Reading a Binding Site Around a Tryptophan: A Worked Example in Minibinder Design

The most distinctive feature of this site is a strand tryptophan on the target, an mRNA interferase from the endosymbiont GvMRE of Glomus versiforme. The binder was a 93-residue helical minibinder. All structures here were modeled, and each verdict on binding is a prediction drawn from a computed interface, not a measurement.

Target sequence: MVKMKKSNKDNVRSTVSKGEVYWFDPLKKTEENVSPLVVILSGKVHNKFSSNVIFNTASSQNVETVRKFFEVACEIANKKIKVSASVIHMLRKKTFLEKAIYLGELRPEKVKEINEKIKLILDLD
Starting design, the first baseline: MSAEERMRRLFRANAEAVGEEDARTLLRIVEEGYRSGNLRRAARRIFRRRGWDVREFEIKLDRARRHGLDEEDAVAAILLQFLREERRRRRRR

This is the structural model for those sequences.
């Protein structure tokens, strides 16, 4: 029995789930082309047991031009975004959760597409 | 989905993290501002009343707009971010 899985009913945003989309804008000015949109890449085991989260960046810029092997066209709340599967960041979960604002989650099919791109990008089978 | 409905959704989705009562209060002010064509003005007023730095609001809004986010979504996210930070500070660390 998995007592520590997310079925805990506190529903507090004390953890993240793969495919969730967040607004994460920690600072600053010099990153003019870095979007504050991020999509959780790390899976259930990592999110539960690690002190870190791993995520991709996403953008609402130029959503009509999607790079086939590196980007996935997605939607949240009927707004188009594209996820950069090759742009991967890791951050302390506590730091992320202190500032991140939940925006929604991707459809499962899109999460699968991102996974497929990751496999190709990293030469995984 | 309308801009107003999206803002409402964002506030409700984050209400536990930022405080249910505060989320409802800010959402009401934001909705009134949006309906009267004064969304940014309403957001600045909230910043001033809470002692938050209005310059930070403007910088973050400008950055969000440069990245293609609608003003409504950006204002909601920024307000929620500051409200969350304020709540954490009140916990006396």
């Amino acid at each position: 029995m998995v007592k520590m899985k997310k079925s805990n009913k506190d529903n507090v945003r004390s953890t993240v789930s793969k495919g969730e989309v967040y607004w994460f804008d920690p600072l600053k000015k010099t990153e003019e082309n870095v979007s504050p949109l991020v999509v959780i890449l790390s899976g259930k085991v990592h999110n539960k047991f690690s002190s870190n989260v791993i995520f991709n960046t996403a953008s609402s810029q130029n959503v009509e031009t999607v790079r086939k092997f590196f980007e996935v066209a997605c939607e949240i709340a009927n707004k188009k975004i594209k996820v950069s599967a090759s742009v991967i960041h890791m951050l302390r979960k506590k730091t992320f959760l202190e500032k991140a604002i939940y925006l929604g989650e991707l459809r499962p099919e899109k999460v699968k597409e991102i996974n497929e791109k990751i496999k190709l990008i990293l030469d995984l089978d | 989905m309308s801009a107003e409905e999206r803002m409402r959704r964002l506030f409700r989705a984050n209400a536990e993290a930022v405080g249910e009562e505060d989320a409802r209060t800010l959402l009401r002010i934001v909705e009134e501002g949006y309906r009267s064509g004064n969304l940014r003005r309403a957001a600045r007023r909230i910043f001033r009343r809470r002692g938050w730095d209005v310059r930070e609001f403007e910088i973050k809004l400008d950055r969000a707009r440069r990245h293609g986010l609608d003003e409504e979504d950006a204002v909601a996210a920024i307000l929620l971010q500051f409200l969350r930070e304020e709540r954490r500070r009140r916990r006396r660390r």

The tryptophan is target Trp23. Around it lie a hydrophobic strand residue (Leu37), an acidic loop residue (Asp25), a pair of lysines (Lys28 and Lys29, with Lys99 further off), and the strand Ile101–Leu103. In the starting design, the binder's helix 1 lay along target residues Ile101 to Leu103, helix 4 faced Asp25 and the loop from Asn33 to Pro36, and helix 5 ran from Trp23 towards Glu98. Each trial below was compared with the baseline of the moment.

1. The first trial placed glutamate in place of Lys60 and histidine in place of Arg88. Lys60, on helix 4, formed a salt bridge with target Asp25 and a hydrogen bond to its backbone; Arg88, on helix 5, packed against target Glu98. Flagging the pair: probably much looser than the baseline, which was kept. Glu60 only grazed target Lys29, while His88 still packed on Glu98. A likely reason is charge, since glutamate and Asp25 are both negative.

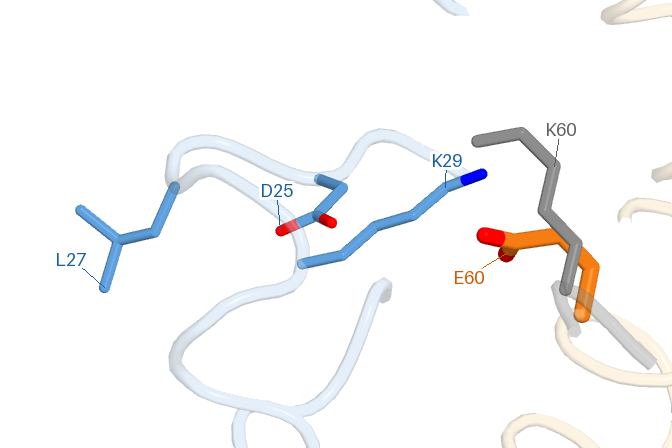
Glutamate in place of Lys60, near target Asp25, Leu27 and Lys29; the old side chain is gray, the new one orange and the target's residues blue. The close-ups each come from a single predicted structure, whose polar contacts are dashed; the discussion ignores those that don't recur across predictions.

2. The next trial was a single mutation, arginine in place of Thr25 on helix 2. Thr25 had no steady contact with the target. For the Arg25 variant, the strength of binding was predicted to grow, and it became the new baseline. Arg25 made no steady contact either, so the contacts do not explain the gain.

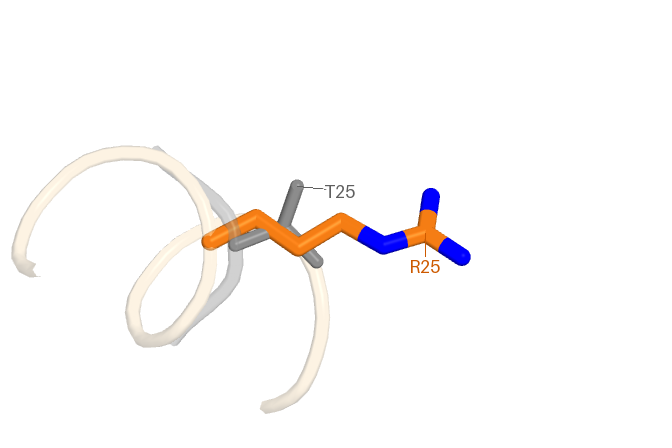
Arginine in place of Thr25, with no target residue close enough to be drawn.

3. Three mutations came together: isoleucine in place of Ala13, tryptophan in place of Ala64 and glutamine in place of Gly68. Ala13 packed on target Tyr102, Ala64 packed on target Trp23, and Gly68 lay loosely near Ser60 and Gln61. Following these mutations, the complex with the target was predicted to be much less stable, and the baseline stood. Yet contacts had been added: Ile13 reached Leu103 as well as Tyr102, Trp64 touched Trp23, Asp25 and Pro36, and Gln68 packed on Gln61. Lys60, however, lost its hydrogen bond to the backbone of Asp25. Trp64 may simply have been too large for a place that alanine had filled.

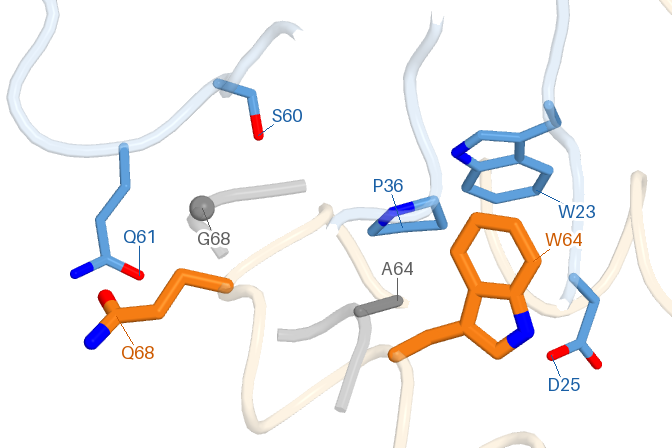
Glutamine in place of Gly68 and tryptophan in place of Ala64, near target Trp23, Asp25, Pro36, Ser60 and Gln61.

4. This trial put phenylalanine in place of Leu69 and histidine in place of Ala74. Leu69, in the loop after helix 4, packed on target Trp23 and Leu37; Ala74 sat at the edge of Trp23. Phe69 and His74 in the binder: likely a much poorer binder than the baseline, which was retained. Phe69 kept Leu37 but lost Trp23, which His74 now packed against, and the binder's Gln81 lost its hydrogen bond to Trp23. The added bulk of two rings may have disturbed the packing around the tryptophan.

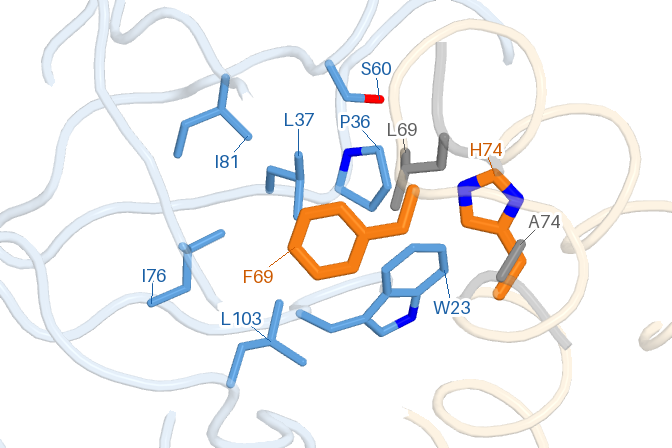
Phenylalanine in place of Leu69 and histidine in place of Ala74, near target Trp23, Pro36, Leu37 and Ser60.

5. Here arginine replaced Ala17, glutamate replaced Arg49 and leucine replaced Arg84. Ala17, on helix 1, came only near target Asn11, and Arg49 touched nothing steadily. Arg84, on helix 5, packed on Glu98 and hydrogen-bonded to the backbone of Leu97, Glu98 and Ala100. Flagging the trio: probably tighter than the baseline, and all three mutations were carried forward. Arg17 now supplied hydrogen bonds to the backbone of Leu97 and Ala100, Leu84 packed on Glu98, Lys99 and Ile101, and the binder's Glu85 formed a salt bridge with Lys99. Glu49 had no steady contact. Leucine's hydrophobic match with Ile101 may have helped, though the trial cannot divide the credit.

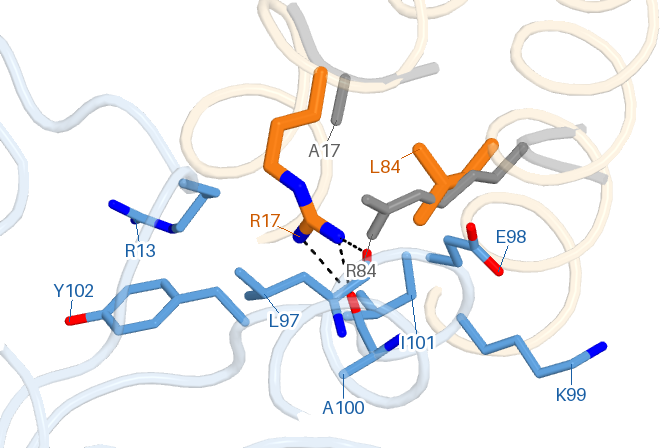
Leucine in place of Arg84 and arginine in place of Ala17, near target Arg13, Leu97, Glu98, Lys99, Ala100 and Ile101.

6. Two mutations followed: leucine in place of Arg17 and phenylalanine in place of His67. Arg17 held the backbone contacts just described. His67, on helix 4, packed on target residues Asn33 to Pro36, and its side chain hydrogen-bonded to Asn33 and to the backbone of Val34 and Ser35. For the Leu17 and Phe67 variant, the strength of binding was predicted to shrink greatly, so the baseline stayed. Leu17 packed on Val12 and Arg13, and Phe67 kept the packing of His67, but neither side chain could form the old hydrogen bonds. That loss of polarity is a plausible cause.

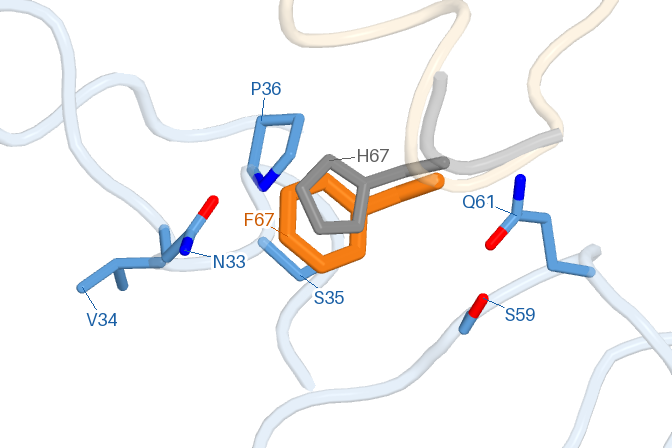
Phenylalanine in place of His67, near target Asn33, Val34, Ser35, Pro36, Ser59 and Gln61.

7. A lone mutation set leucine in place of the binder's Ala77. This helix 5 residue packed on target Trp23. Following the mutation, the complex with the target was predicted to be less stable, and Ala77 was kept. Leu77 in fact touched more of the target, adding Ile101 and Leu103 to Trp23. Elsewhere, Arg17 lost its packing on Arg13, and His67 lost its packing on Val34. The larger side chain may have crowded a close fit.

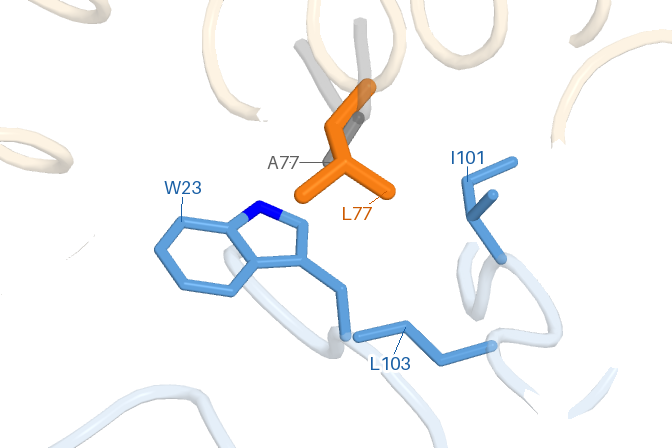
Leucine in place of the binder's Ala77, near target Trp23, Ile101 and Leu103.

8. This trial combined arginine in place of Ala13, tyrosine in place of His67 and aspartate in place of Glu85. Ala13 packed on Tyr102, His67 gripped the Asn33–Pro36 loop, and Glu85 made its salt bridge with Lys99. Arg13, Tyr67 and Asp85 in the binder: likely a much poorer binder than the baseline, which was unchanged. Arg13 gained a hydrogen bond to the backbone of Leu103, and Tyr67 still hydrogen-bonded to the loop's backbone. Asp85, however, lost Lys99 and packed on Leu27 instead. Tyrosine is larger than histidine and may have suited the loop less well, though the three mutations were not separated.

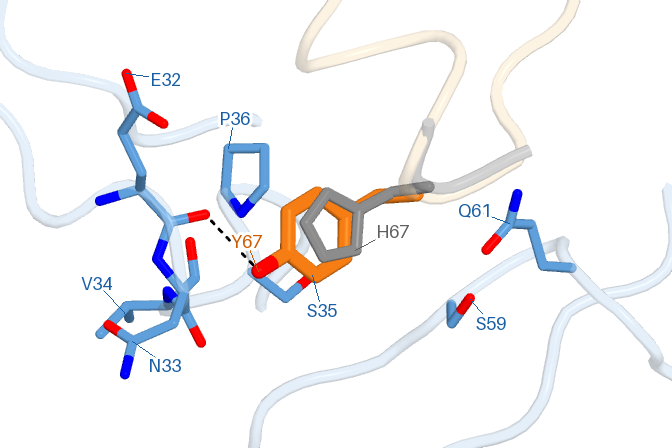
Tyrosine in place of His67, near target Glu32, Asn33, Val34, Ser35, Pro36, Ser59 and Gln61.

9. Asparagine was tried alone in place of Ala13, the helix 1 residue packed on target Tyr102. Flagging the mutation: probably indistinguishable from the baseline, which kept its alanine. Asn13 packed on Tyr102 just as alanine had, which fits the absence of any clear change.

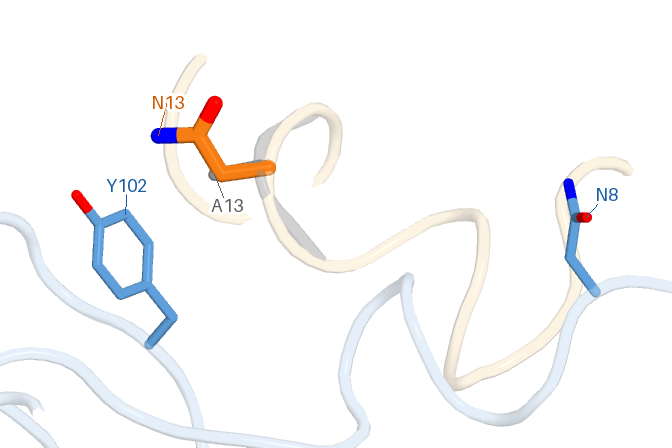
Asparagine in place of Ala13, near target Asn8 and Tyr102.

10. Glutamine in place of Ala13 was paired with alanine in place of Arg91. Ala13 packed on Tyr102; Arg91, near the end of helix 5, had no steady contact. For the Gln13 and Ala91 variant, the strength of binding was predicted to grow, and both mutations entered the baseline. Gln13 still packed on Tyr102, and Ala91 came only near target Lys6. Elsewhere, Ile59 now packed on Lys29, and Arg66 hydrogen-bonded to Asn33. Removing a positive charge in the neighborhood of Lys6 may have helped, but the two mutations were not separated.

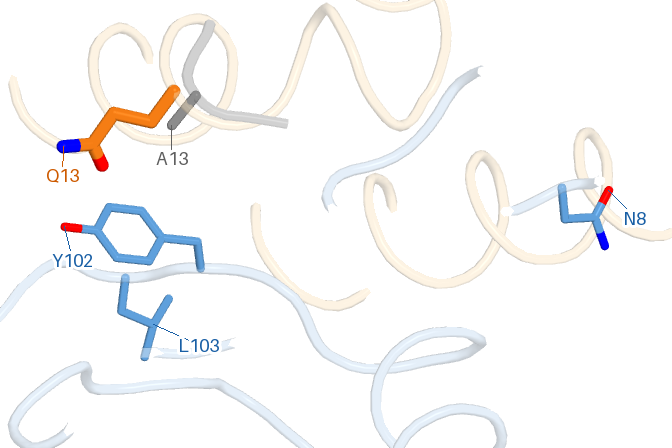
Glutamine in place of Ala13, near target Asn8, Tyr102 and Leu103.

11. Alanine now stood in place of Gln13, asparagine in place of His67 and serine in place of Gln81. Gln13 packed on Tyr102, His67 held the Asn33–Pro36 loop, and Gln81, on helix 5, hydrogen-bonded to Trp23 and to the backbone of Asp25. Following these mutations, the complex with the target was predicted to be about equally stable, and the baseline was not replaced. Ala13 kept Tyr102, and Asn67 had hydrogen bonds to the backbone of Val34 and Ser35. Ser81 gave up both of its predecessor's hydrogen bonds and packed on Ile101. Asn67's retained polarity may have limited the cost.

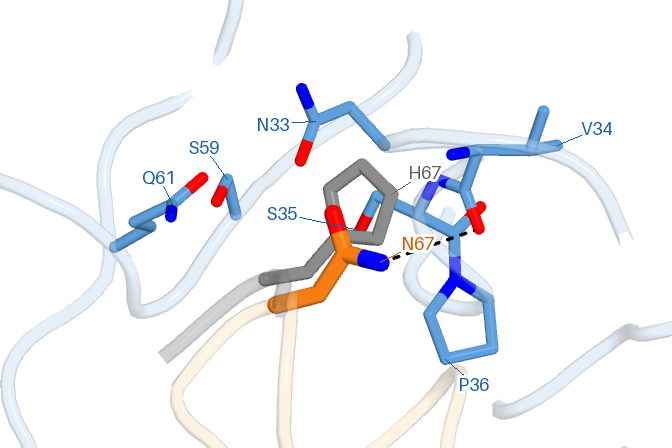
Asparagine in place of His67, near target Asn33, Val34, Ser35, Pro36, Ser59 and Gln61.

12. Tyrosine replaced Arg63, valine replaced Arg66 and glycine replaced Gln81. Arg63, on helix 4, made a salt bridge with target Asp25, packed on Asp25 and Leu27, and hydrogen-bonded to the backbone of Lys29. Arg66 hydrogen-bonded to Asn33, and Gln81 to Trp23 and the backbone of Asp25. Tyr63, Val66 and Gly81 in the binder: likely a much poorer binder than the baseline, which was kept. Tyr63 packed on Pro36 alone, Val66 retained only its backbone's hydrogen bond to Gln61, and Gly81 hardly met Ile101. The loss of Arg63's positive charge opposite Asp25 is one likely contributor.

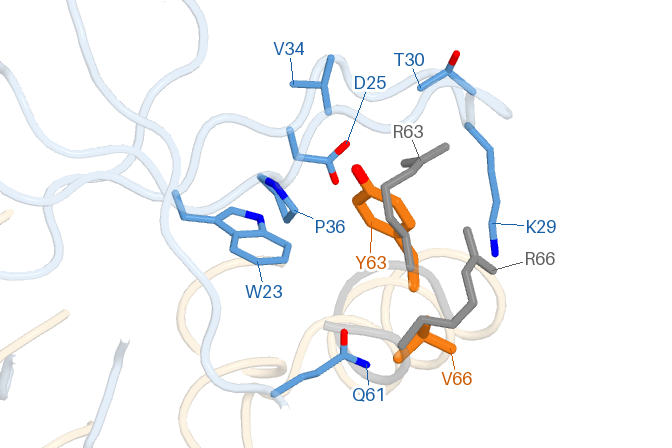
Tyrosine in place of Arg63 and valine in place of Arg66, near target Asp25, Lys29, Thr30, Pro36 and Gln61.

13. This trial joined aspartate in place of Glu56, glutamate in place of Leu69 and aspartate in place of Glu85. Glu56 packed on target Lys28, Leu69 on Trp23 and Leu37, and Glu85 paired with Lys99. Flagging the trio: probably indistinguishable from the baseline, which remained. Asp56 lost its steady contact, but Glu69 still packed on Trp23 and Leu37 and added a hydrogen bond to Ser60, while Asp85 this time kept its salt bridge. Glutamate's polar end may suit Ser60, offsetting losses elsewhere.

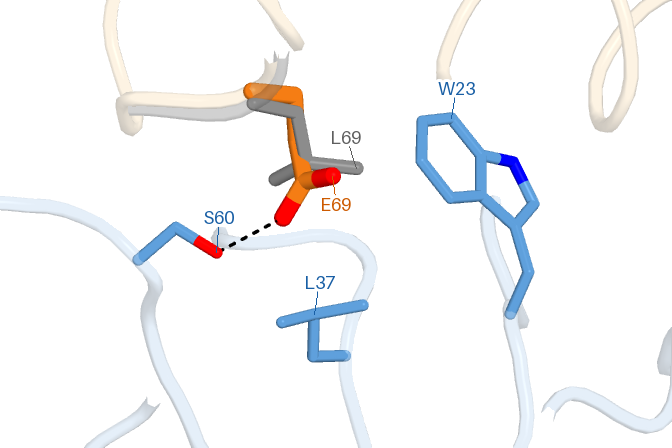
Glutamate in place of Leu69, near target Trp23, Leu37 and Ser60.

14. Tyrosine was tried alone in place of Asn14. This helix 1 residue packed on target Tyr102 and hydrogen-bonded to its backbone. For the Tyr14 variant, the strength of binding was predicted to shrink greatly, and Asn14 was retained. Tyr14 kept the hydrogen bond but packed on Ile101 rather than Tyr102, and Arg17 lost its hydrogen bond to the backbone of Ala100. Tyrosine's greater size probably upset the fit of helix 1.

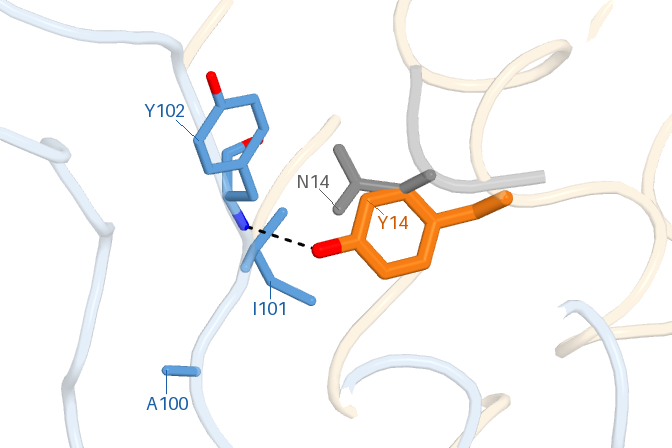
Tyrosine in place of Asn14, near target Ala100, Ile101 and Tyr102.

15. Leucine was placed at two positions, in place of Gln13 and of Gly68. Gln13 packed on Tyr102, and Gly68 lay loosely near Ser60 and Gln61. Following these mutations, the complex with the target was predicted to be less stable, and the baseline held. Leu13 still packed on Tyr102, and Leu68 packed on Ser60, but Arg66 and His67 both lost their hydrogen bonds to Asn33. A bulky side chain where glycine had none may have disturbed these neighbors.

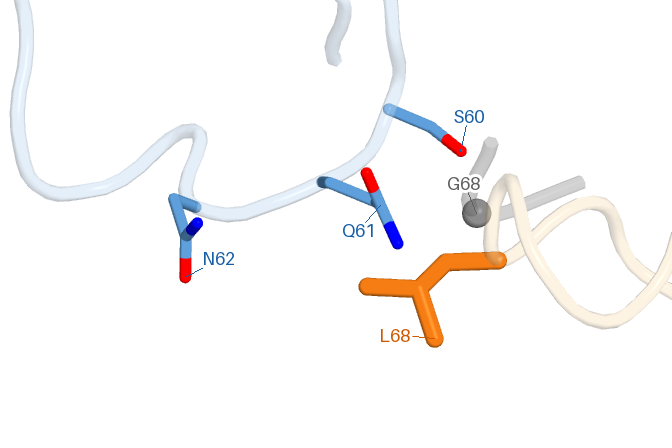
Leucine in place of Gly68, near target Ser60, Gln61 and Asn62.

16. Tryptophan replaced Arg9, and phenylalanine replaced both Leu69 and Leu84. Arg9, on helix 1, came near target Ala77 and Leu103; Leu69 packed on Trp23 and Leu37; Leu84 packed on Glu98, Lys99 and Ile101. Trp9, Phe69 and Phe84 in the binder: likely a much poorer binder than the baseline, which was left as it was. Trp9 packed on Leu103 and Gly104, and Phe69 touched Trp23, Pro36, Leu37 and Leu103. Phe84, though, kept only Glu98. The larger ring may have fitted less well than leucine beside Ile101.

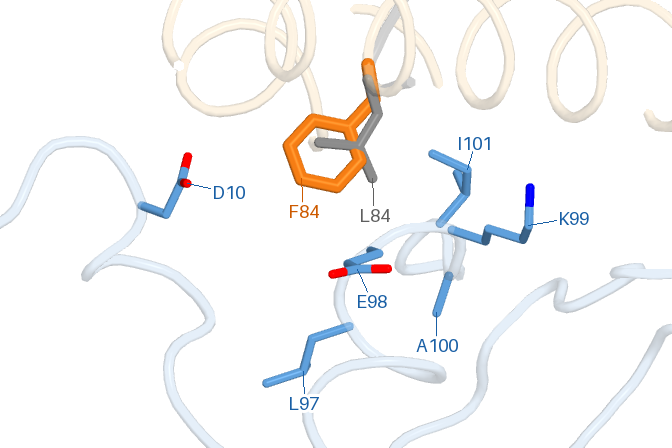
Phenylalanine in place of Leu84, near target Leu97, Glu98, Lys99, Ala100 and Ile101.

17. Tryptophan in place of Arg66 was joined by arginine in place of Glu85. Arg66 hydrogen-bonded to Asn33, and Glu85 formed a salt bridge with Lys99. Flagging the pair: probably much looser than the baseline, which was kept. Trp66 retained its backbone's hydrogen bond to Gln61 but lost Asn33, and Arg85 had no steady contact. Arginine and Lys99 are both positive, so repulsion probably contributed.

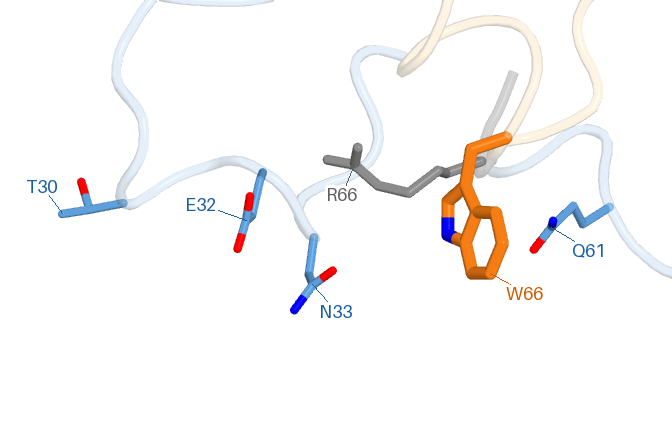
Tryptophan in place of Arg66, near target Thr30, Glu32, Asn33 and Gln61.

The best design overall was therefore the baseline set in trial 10. It carried Gln13, Arg17, Arg25, Glu49, Leu84 and Ala91, and was predicted to bind far better than the starting design.

Best design: MSAEERMRRLFRQNAERVGEEDARRLLRIVEEGYRSGNLRRAARRIFRERGWDVREFEIKLDRARRHGLDEEDAVAAILLQFLLEERRRRARR

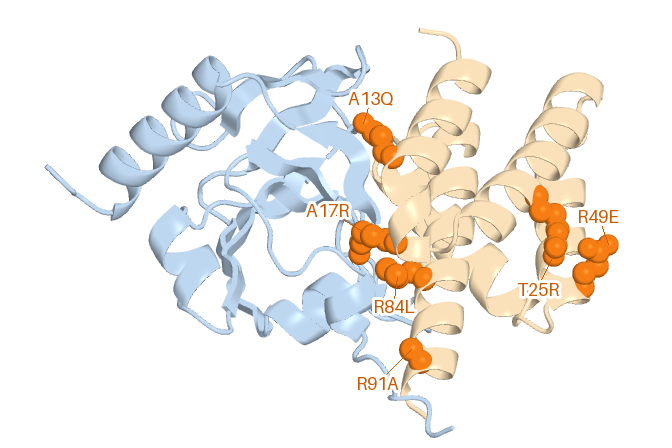
The whole final complex, with the target pale blue, the binder pale orange and the side chains that differ from the start shown as orange spheres.

What does this target want from a binder? Around Trp23, the predictions favor a small residue at position 77, where leucine alone was worse, and probably at 64, where tryptophan failed in company. Position 69 accepted leucine or, within a neutral group, glutamate; both groups containing phenylalanine did badly. Opposite Asp25, positive side chains at 60 and 63 look valuable, although their replacements were never tested alone. Near Lys99, a negative residue at 85 is favored: arginine appeared in a much poorer group, while aspartate gave mixed results.

At the Asn33–Pro36 loop, position 67 seems to need a compact polar side chain. Histidine and asparagine served, whereas the groups with phenylalanine or tyrosine fell well short. Along helix 1, Asn14 should stay, since tyrosine alone was much worse; position 13 is more forgiving of small or polar residues. Arg17 and Leu84 arrived together in an improved design, and the groups that replaced either one fared much worse. The gain from Arg25, away from the interface, remains unexplained. Above all, the predictions warn against large aromatic additions and against reversing a charge that pairs with the target, and they show that more contacts need not mean better predicted binding.